# Fitting a nanobody loop to a DUF2007 domain

How do you grip a surface that is greasy in the middle and polar around the edge? That is the problem posed by a site on the DUF2007 domain-containing protein from uncultured Duncaniella sp., where a helix runs beside a strand. Leucines invite hydrophobic packing, but charged and polar neighbours need new partners if a binder takes their water away.

The target sequence is MDLTCIAQFTNPVTADIARGMLENHGIRAIVDNGTILSVLPMPSAIGGARLMVFESDAQEALRLLGEHGDLE

The starting binder, a 125-residue nanobody, is QVQLQESGGGLVQAGGSLRLSCAASGRASSIKIMGWFRQAPGKEREFVAAIRWSSGDTKYVDSVKGRFTISRDNSKNTVYLEMNSLKPEDTAVYYCGAVRVSIYNVDKPYLYPYWGQGTQVTVSS

A model of the two together, with the target as the first chain:
């Protein structure tokens, strides 16, 4: 089973909220954050957090994310 | 819920043209990406073209570049596939897919949760 990225967030707190929502619906999810080393003034725009699920869960995860978009 | 309905399929001679439409309804205003995929008998559903709603950016499978054009009508939540210079190899059921999240890999059918019922395109030699 391969992991795939279903969404990318500039704010890692938002990524973790989405991960928790998916886990509450029985979908295992991982937030993959990179360390941001940058001389640019926009580190949050550069160092997004990736929300990862198994490929077999991707359609349902994306349905849930779309339905919960109003949760911010 | 998002509902998708394809139309515009039919029988056409090789070298001919068709225009497919996919109308989105329900909570369609939140769609971020719409794509066209196709499935020939005995084969898996394959990517044809996709368009990002906000930017208008498009992607095509190499075999249709220069022949097919994907476009959208922002006011109608509708996507089109203009198919020119059709070949017998283009014969398939064409499906419209949609996703309400801005995914990166628009060419992966497993990332599309919403699908239409399909429209048959048959290209005779």
């Amino acid at each position: 089973m391969d992991l795939t990225c279903i969404a990318q967030f500039t704010n890692p707190v938002t990524a973790d909220i989405a991960r928790g929502m998916l886990e509450n619906h029985g979908i295992r999810a991982i937030v993959d954050n990179g360390t941001i080393l940058s001389v640019l003034p926009m580190p949050s725009a550069i160092g997004g957090a990736r929300l990862m699920v198994f490929e077999s869960d991707a359609q349902e995860a994306l349905r849930l994310l779309g339905e919960h978009g109003d949760l911010e | 819920q998002v509902q998708l309905q394809e139309s515009g399929g039919g029988l056409v001679q090789a070298g001919g043209s068709l225009r497919l439409s996919c109308a989105a309804s329900g909570r369609a205003s939140s769609i971020k990406i719409m794509g066209w995929f196709r499935q020939a008998p005995g084969k898996e559903r394959e990517f044809v073209a996709a368009i990002r709603w906000s930017s208008g950016d498009t992607k095509y499978v190499d075999s249709v570049k220069g022949r097919f054009t994907i476009s959208r009508d922002n006011s109608k939540n509708t996507v089109y596939l203009e198919m020119n210079s059709l070949k017998p190899e283009d014969t398939a059921v064409y499906y419209c897919g949609a996703v309400r999240v801005s995914i990166y890999n628009v060419d992966k059918p497993y990332l599309y949760p919403y699908w239409g019922q399909g429209t048959q395109v048959t290209v005779s030699s």

Nothing here is measured: every structure and every outcome is a prediction. Residues are numbered sequentially along each chain, without an antibody numbering scheme.

The nanobody meets the target through CDR3, its third binding loop. Its Val99, Val101, Ile103, Leu111 and Pro113 gather around the target's Leu62. Each variant is built from the current lead, the best design so far, and compared with it.

## 1. Tyrosine 110 to arginine

The binder's Tyr110 rests against the target's Thr4, on the strand, and Glu55, on the helix. Is swapping it for arginine harmful or helpful?

Harmful, according to the prediction. No reliable binding arrangement emerges, so there are no new contacts to inspect. Arginine could pair with glutamate, but that may not repay the loss of a flat ring.

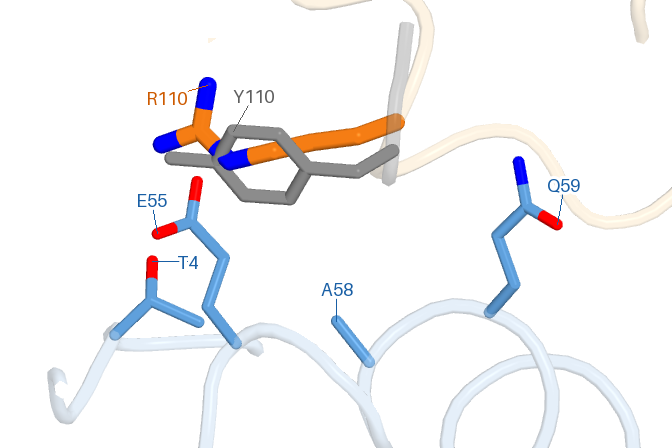
Tyrosine 110 to arginine, with the old side chain in gray, the new one in orange, and target residues Thr4, Glu55, Ala58 and Gln59 in blue. The close-ups each come from a single predicted structure, whose polar contacts are dashed; the text counts only contacts that most of the models share.

## 2. Tyrosine 110 to tryptophan, leucine 111 to aspartate

This variant enlarges the ring beside the target's Thr4 and Glu55 and replaces a leucine that touches its Leu62. Is the pair favourable or unfavourable?

Strongly unfavourable in the model, which cannot place the binder with confidence. A negative charge against hydrophobic Leu62 is a plausible cost, though tryptophan may contribute.

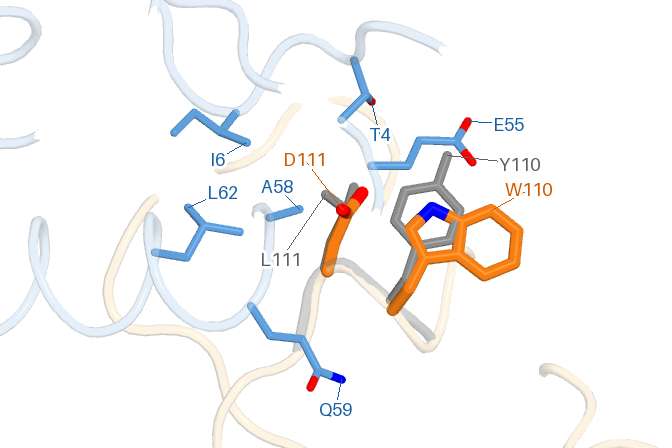
Tyrosine 110 to tryptophan and leucine 111 to aspartate, overlaid on the earlier pose near the target's Thr4, Glu55 and Leu62.

## 3. Arginine 100 to leucine, tyrosine 110 to leucine

Arg100 in CDR3 lies against the target's Gly66 and hydrogen-bonds to its backbone, while Tyr110 covers Thr4 and Glu55. Is leucine at both binder positions likely to do harm?

Yes, predicted binding weakens, and the docking is uncertain. Leucine's side chain offers neither a hydrogen bond nor an aromatic face, and either loss could matter.

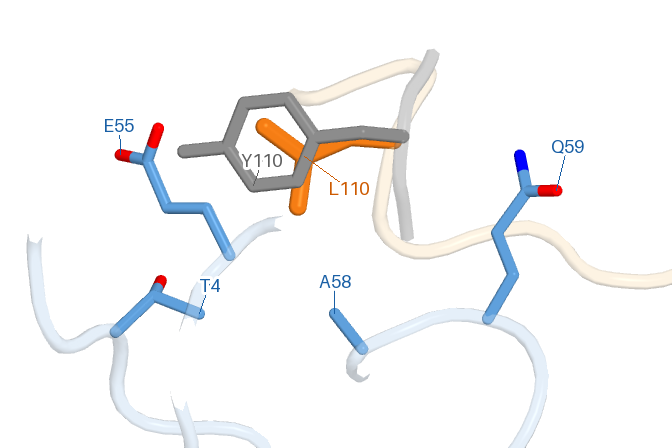
Tyrosine 110 to leucine, with the target's Thr4, Glu55, Ala58 and Gln59.

## 4. Tyrosine 110 to alanine, tyrosine 114 to arginine

These swaps remove two CDR3 rings, one against the target's Thr4 and Glu55, the other against its Arg63. Is it true that recognition would suffer?

True, and badly, in the prediction. No dependable complex forms. Alanine probably leaves a gap, and the new arginine may repel Arg63, but the effects cannot be separated.

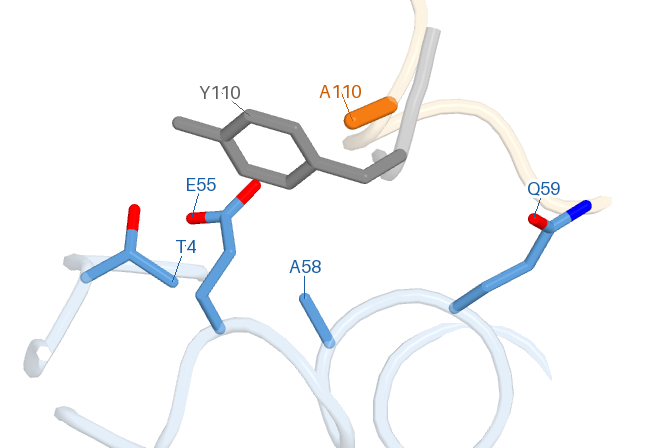
Tyrosine 110 to alanine, near the target's Thr4 and Glu55.

## 5. Tyrosine 112 to asparagine, proline 113 to valine

The binder's Tyr112 hydrogen-bonds through its backbone to the target's Gln59. Next door, Pro113 nestles against the target's Gln59, Leu62 and Arg63, with a backbone hydrogen bond to Arg63. Should this variant keep, gain or lose binding?

It is expected to lose a great deal, and its position on the target is unresolved. Backbone bonds can survive a side-chain swap, so the trouble may lie in loop shape or lost proline packing.

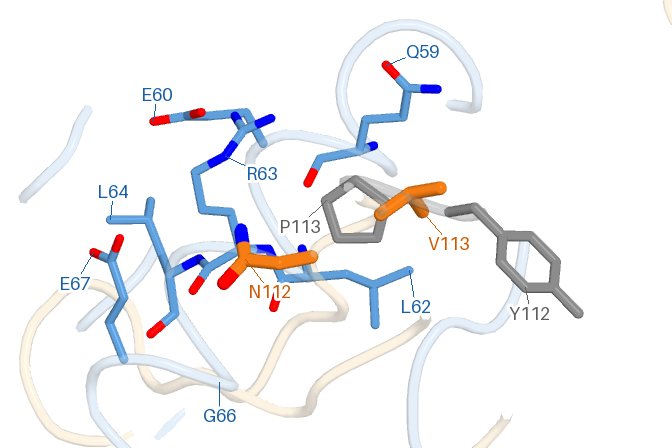
Tyrosine 112 to asparagine and proline 113 to valine, overlaid on the earlier pose beside the target's Gln59, Leu62 and Arg63.

## 6. Tyrosine 110 to proline

Here proline alone replaces the tyrosine that leans on the target's Thr4 and Glu55. Does that hurt or help?

It hurts severely, the model suggests, leaving no trustworthy pose. Proline has little reach and restricts the backbone, so it may both remove contact and distort the loop. The starting design is still the current lead.

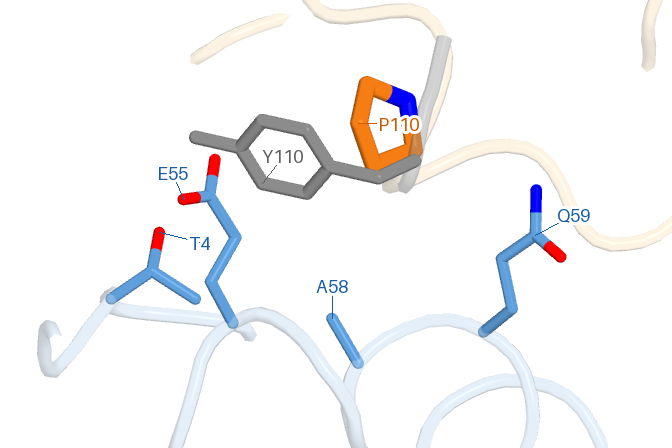
Tyrosine 110 to proline, beside the target's Thr4, Glu55, Ala58 and Gln59.

## 7. Tyrosine 104 to isoleucine

Tyr104 sits in CDR3 without any lasting contact with the target. Is isoleucine there favourable or unfavourable?

Favourable, by prediction, and this variant becomes the current lead. Ile104 settles against Gln8 on the target's strand. A compact, branched side chain may fit along the glutamine's carbon atoms more easily than the bulky ring does.

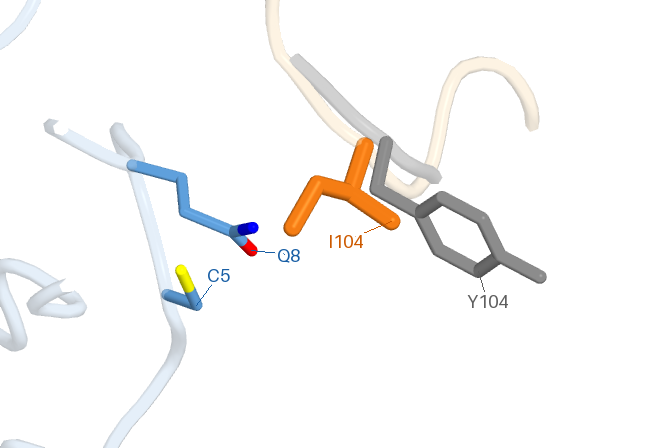
Tyrosine 104 to isoleucine, with the target's Cys5 and Gln8.

## 8. Isoleucine 104 to threonine, tyrosine 112 to asparagine

The binder's Ile104 now touches the target's Gln8, and its Tyr112 keeps the backbone bond to Gln59. Are small polar residues at both positions likely to be harmful?

Yes, very harmful to predicted binding, with no clear docked arrangement. Threonine may weaken the new packing. Asparagine 112 also appears in variant 5, which makes it a suspect, though it is never tested alone.

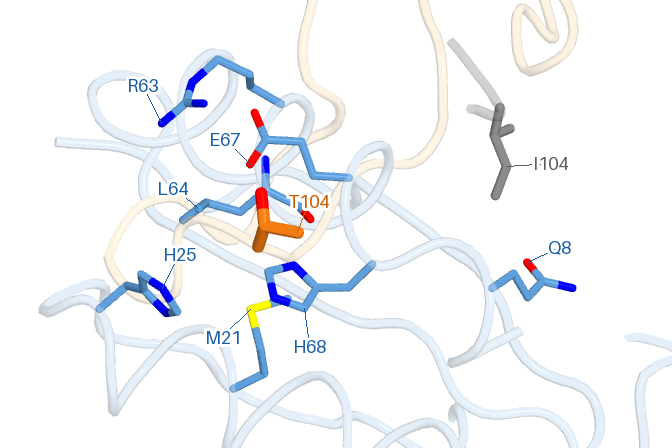
Isoleucine 104 to threonine, overlaid on the earlier pose, with target residues including Gln8.

## 9. Tyrosine 110 to histidine

Histidine puts a smaller, more polar ring where tyrosine meets the target's Thr4 and Glu55. Would it be fair to say this impairs recognition?

It would: modelled recognition declines. His110 hydrogen-bonds to Thr4 and Glu55 and still rests on Glu55, but the packing against Thr4 is gone. Polar bonds compete with water, so they may not make up for that fit.

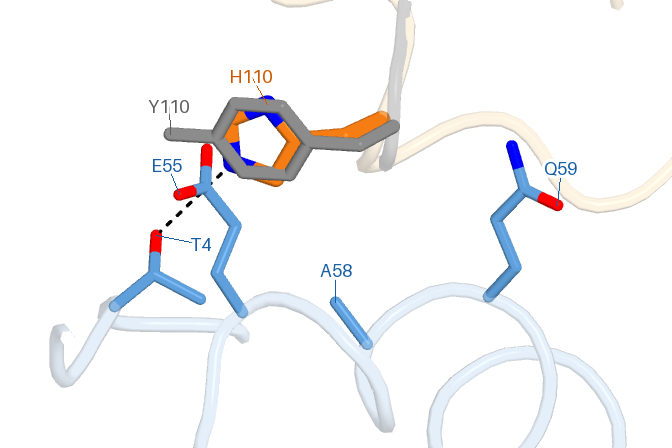
Tyrosine 110 to histidine, facing the target's Thr4 and Glu55.

## 10. Valine 101 to isoleucine, proline 113 to glycine

The binder's Val101 touches the target's Leu62 and Leu65, while its Pro113 lies against Gln59, Leu62 and Arg63. Is binding expected to hold, rise or fall with these swaps?

It is expected to fall sharply, and the model finds no convincing placement. Glycine removes proline's ring and probably loosens the loop, while isoleucine may crowd the leucines.

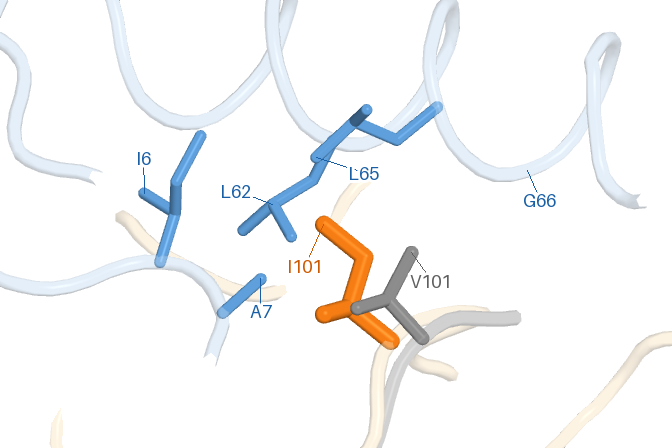
Valine 101 to isoleucine, overlaid on the earlier pose near the target's Ala7, Leu62 and Leu65.

## 11. Isoleucine 104 to methionine, tyrosine 110 to arginine

Long, flexible side chains replace the isoleucine on the target's Gln8 and the tyrosine on its Thr4 and Glu55. Is that harmful or helpful?

Harmful, the calculation indicates. Arg110 forms a salt bridge with Glu55 but lacks tyrosine's packing, and Met104 only grazes Gln8. In keeping with variant 1, a matching charge seems insufficient when close packing is lost.

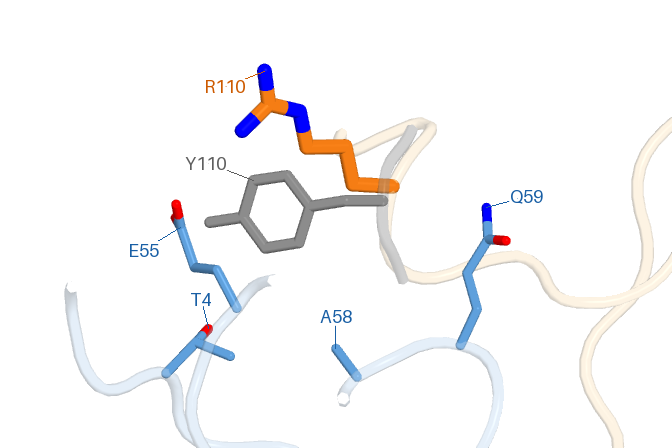
Tyrosine 110 to arginine, with the target's Thr4, Glu55, Ala58 and Gln59.

## 12. Methionine 34 to threonine, arginine 100 to glutamate

Met34, in the binder's first loop, CDR1, makes no consistent target contact. Arg100 touches the target's Gly66 and bonds to its backbone. Are these swaps favourable or unfavourable together?

They are predicted to be favourable, and both pass into the current lead. Glu100 stays against Gly66 without the hydrogen bond, and Thr34 likewise has no regular partner on the target, just as methionine has none. The contacts do not explain the gain, and neither swap can claim it alone.

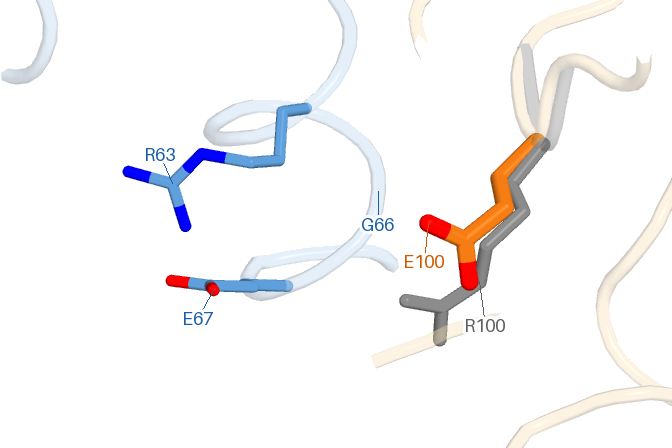
Arginine 100 to glutamate, beside the target's Arg63, Gly66 and Glu67.

## 13. Asparagine 105 to aspartate, tyrosine 110 to histidine

Asn105 in CDR3 has no stable contact with the target, while Tyr110 still lies on the target's Thr4 and Glu55. Is this pair likely to harm binding?

No, a benefit is predicted, and the variant becomes the current lead. His110 hydrogen-bonds to Thr4 and fits against both Thr4 and Glu55. Asp105 makes no lasting contact, and the binder's Ile103 lets go of the target's Leu62.

Unlike in variant 9, histidine keeps the Thr4 packing, which may matter. Asp105 or the swaps inherited from variant 12 could be repositioning the loop, so the gain cannot be assigned to histidine alone.

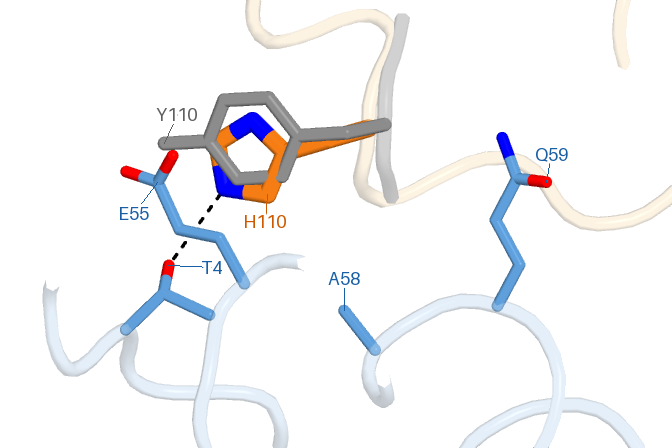
Tyrosine 110 to histidine, with the target's Thr4, Glu55, Ala58 and Gln59.

## 14. Valine 101 to leucine, tyrosine 112 to methionine

In the current lead, Val101 fits among the target's Ala7, Leu62 and Leu65, and the backbone of Tyr112 bonds to its Gln59. Is it true that these swaps would impair recognition?

True: the computed loss is large, with no settled pose. Leucine may be too big for valine's niche, or the loop may need the ring at 112 to hold its shape.

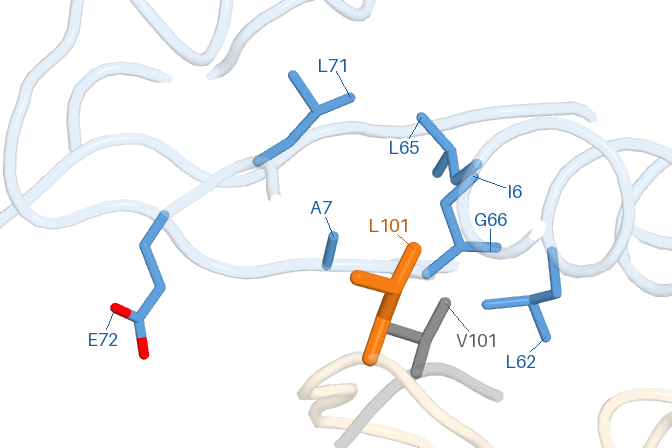
Valine 101 to leucine, among the target's Ala7, Leu62 and Leu65.

## 15. Arginine 27 to threonine, tyrosine 114 to alanine

Arg27 in CDR1 just brushes the target's Glu67, whereas the binder's Tyr114 lies against the target's Arg63. Would this variant keep, gain or lose binding?

It loses heavily in the prediction and cannot be positioned reliably. Removing the ring from beside Arg63 is a plausible cause, as in variant 4, although lost attraction to Glu67 could contribute.

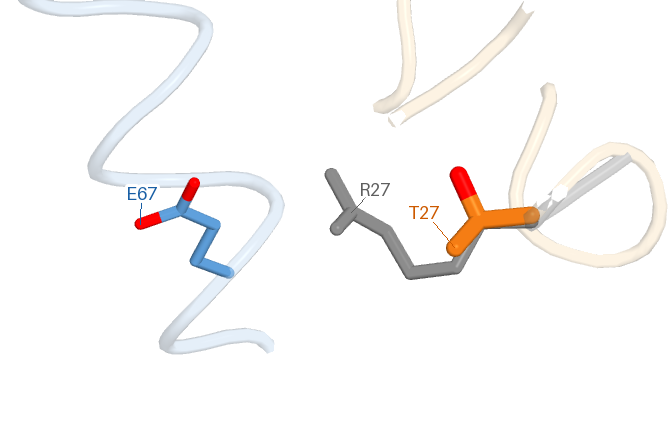
Arginine 27 to threonine, overlaid on the earlier pose near the target's Glu67.

## 16. Lysine 32 to tyrosine

Lys32 in CDR1 makes only glancing contact with the target's Glu72. Is tyrosine there harmful or helpful?

Very harmful, as modelled. Tyr32 finds no steady partner on the target, although the binder's Ile103 returns to the target's Leu62. These small contact changes hardly explain so large a drop. Lysine may supply longer-range attraction to this acidic target, or tyrosine may disturb the neighbouring loop.

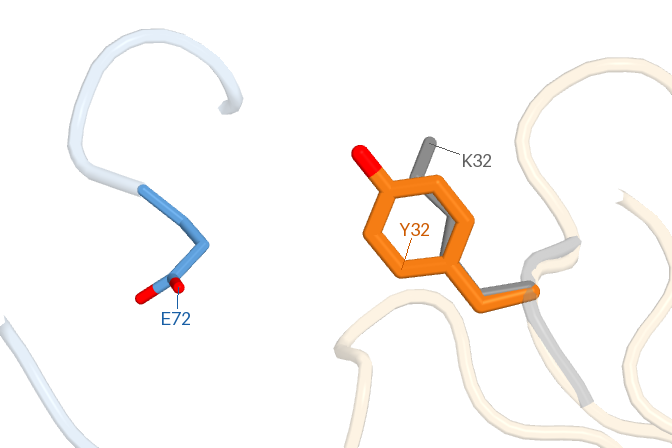
Lysine 32 to tyrosine, with the target's Glu72.

## The resulting design

The best design is variant 13, predicted to bind far better than the start, with moderate confidence in its modelled interface. It carries methionine 34 to threonine, arginine 100 to glutamate, tyrosine 104 to isoleucine, asparagine 105 to aspartate and tyrosine 110 to histidine.

Its sequence is QVQLQESGGGLVQAGGSLRLSCAASGRASSIKITGWFRQAPGKEREFVAAIRWSSGDTKYVDSVKGRFTISRDNSKNTVYLEMNSLKPEDTAVYYCGAVEVSIIDVDKPHLYPYWGQGTQVTVSS

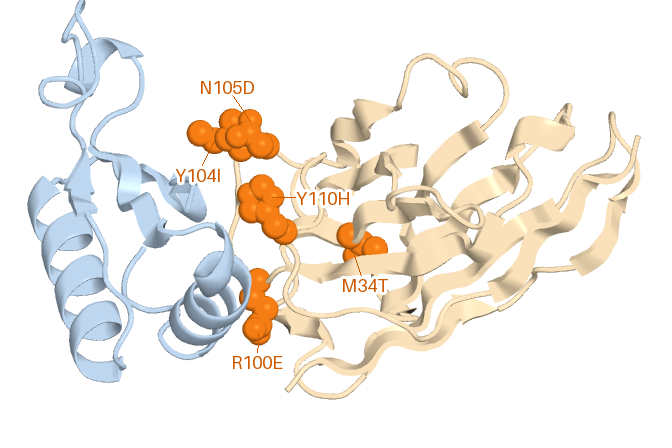
The whole final complex, with the target in pale blue, the binder in pale orange and side chains that differ from the start as orange spheres.

## What this target wants

The predictions favour compact hydrophobic side chains around the target's Leu62, supplied by the binder's Val99, Val101, Leu111 and Pro113. Along the same helix, they favour keeping the binder's Tyr112, whose backbone bonds to Gln59, and Tyr114, whose ring meets Arg63. Binder position 100 rests on Gly66 and can do without a hydrogen bond there.

Toward the target's strand, isoleucine at binder position 104 suits Gln8 and is the only swap that improves predicted binding on its own. Position 110 appears to want a modest aromatic ring touching both Thr4 and Glu55: tyrosine, or histidine in the company of the final design's other swaps.

The predictions argue against arginine or proline at binder position 110 and tyrosine in place of Lys32. With less certainty, because the swaps come in pairs, they also discourage a negative charge at 111, larger side chains at 101, and removing the rings at 112, 113 and 114.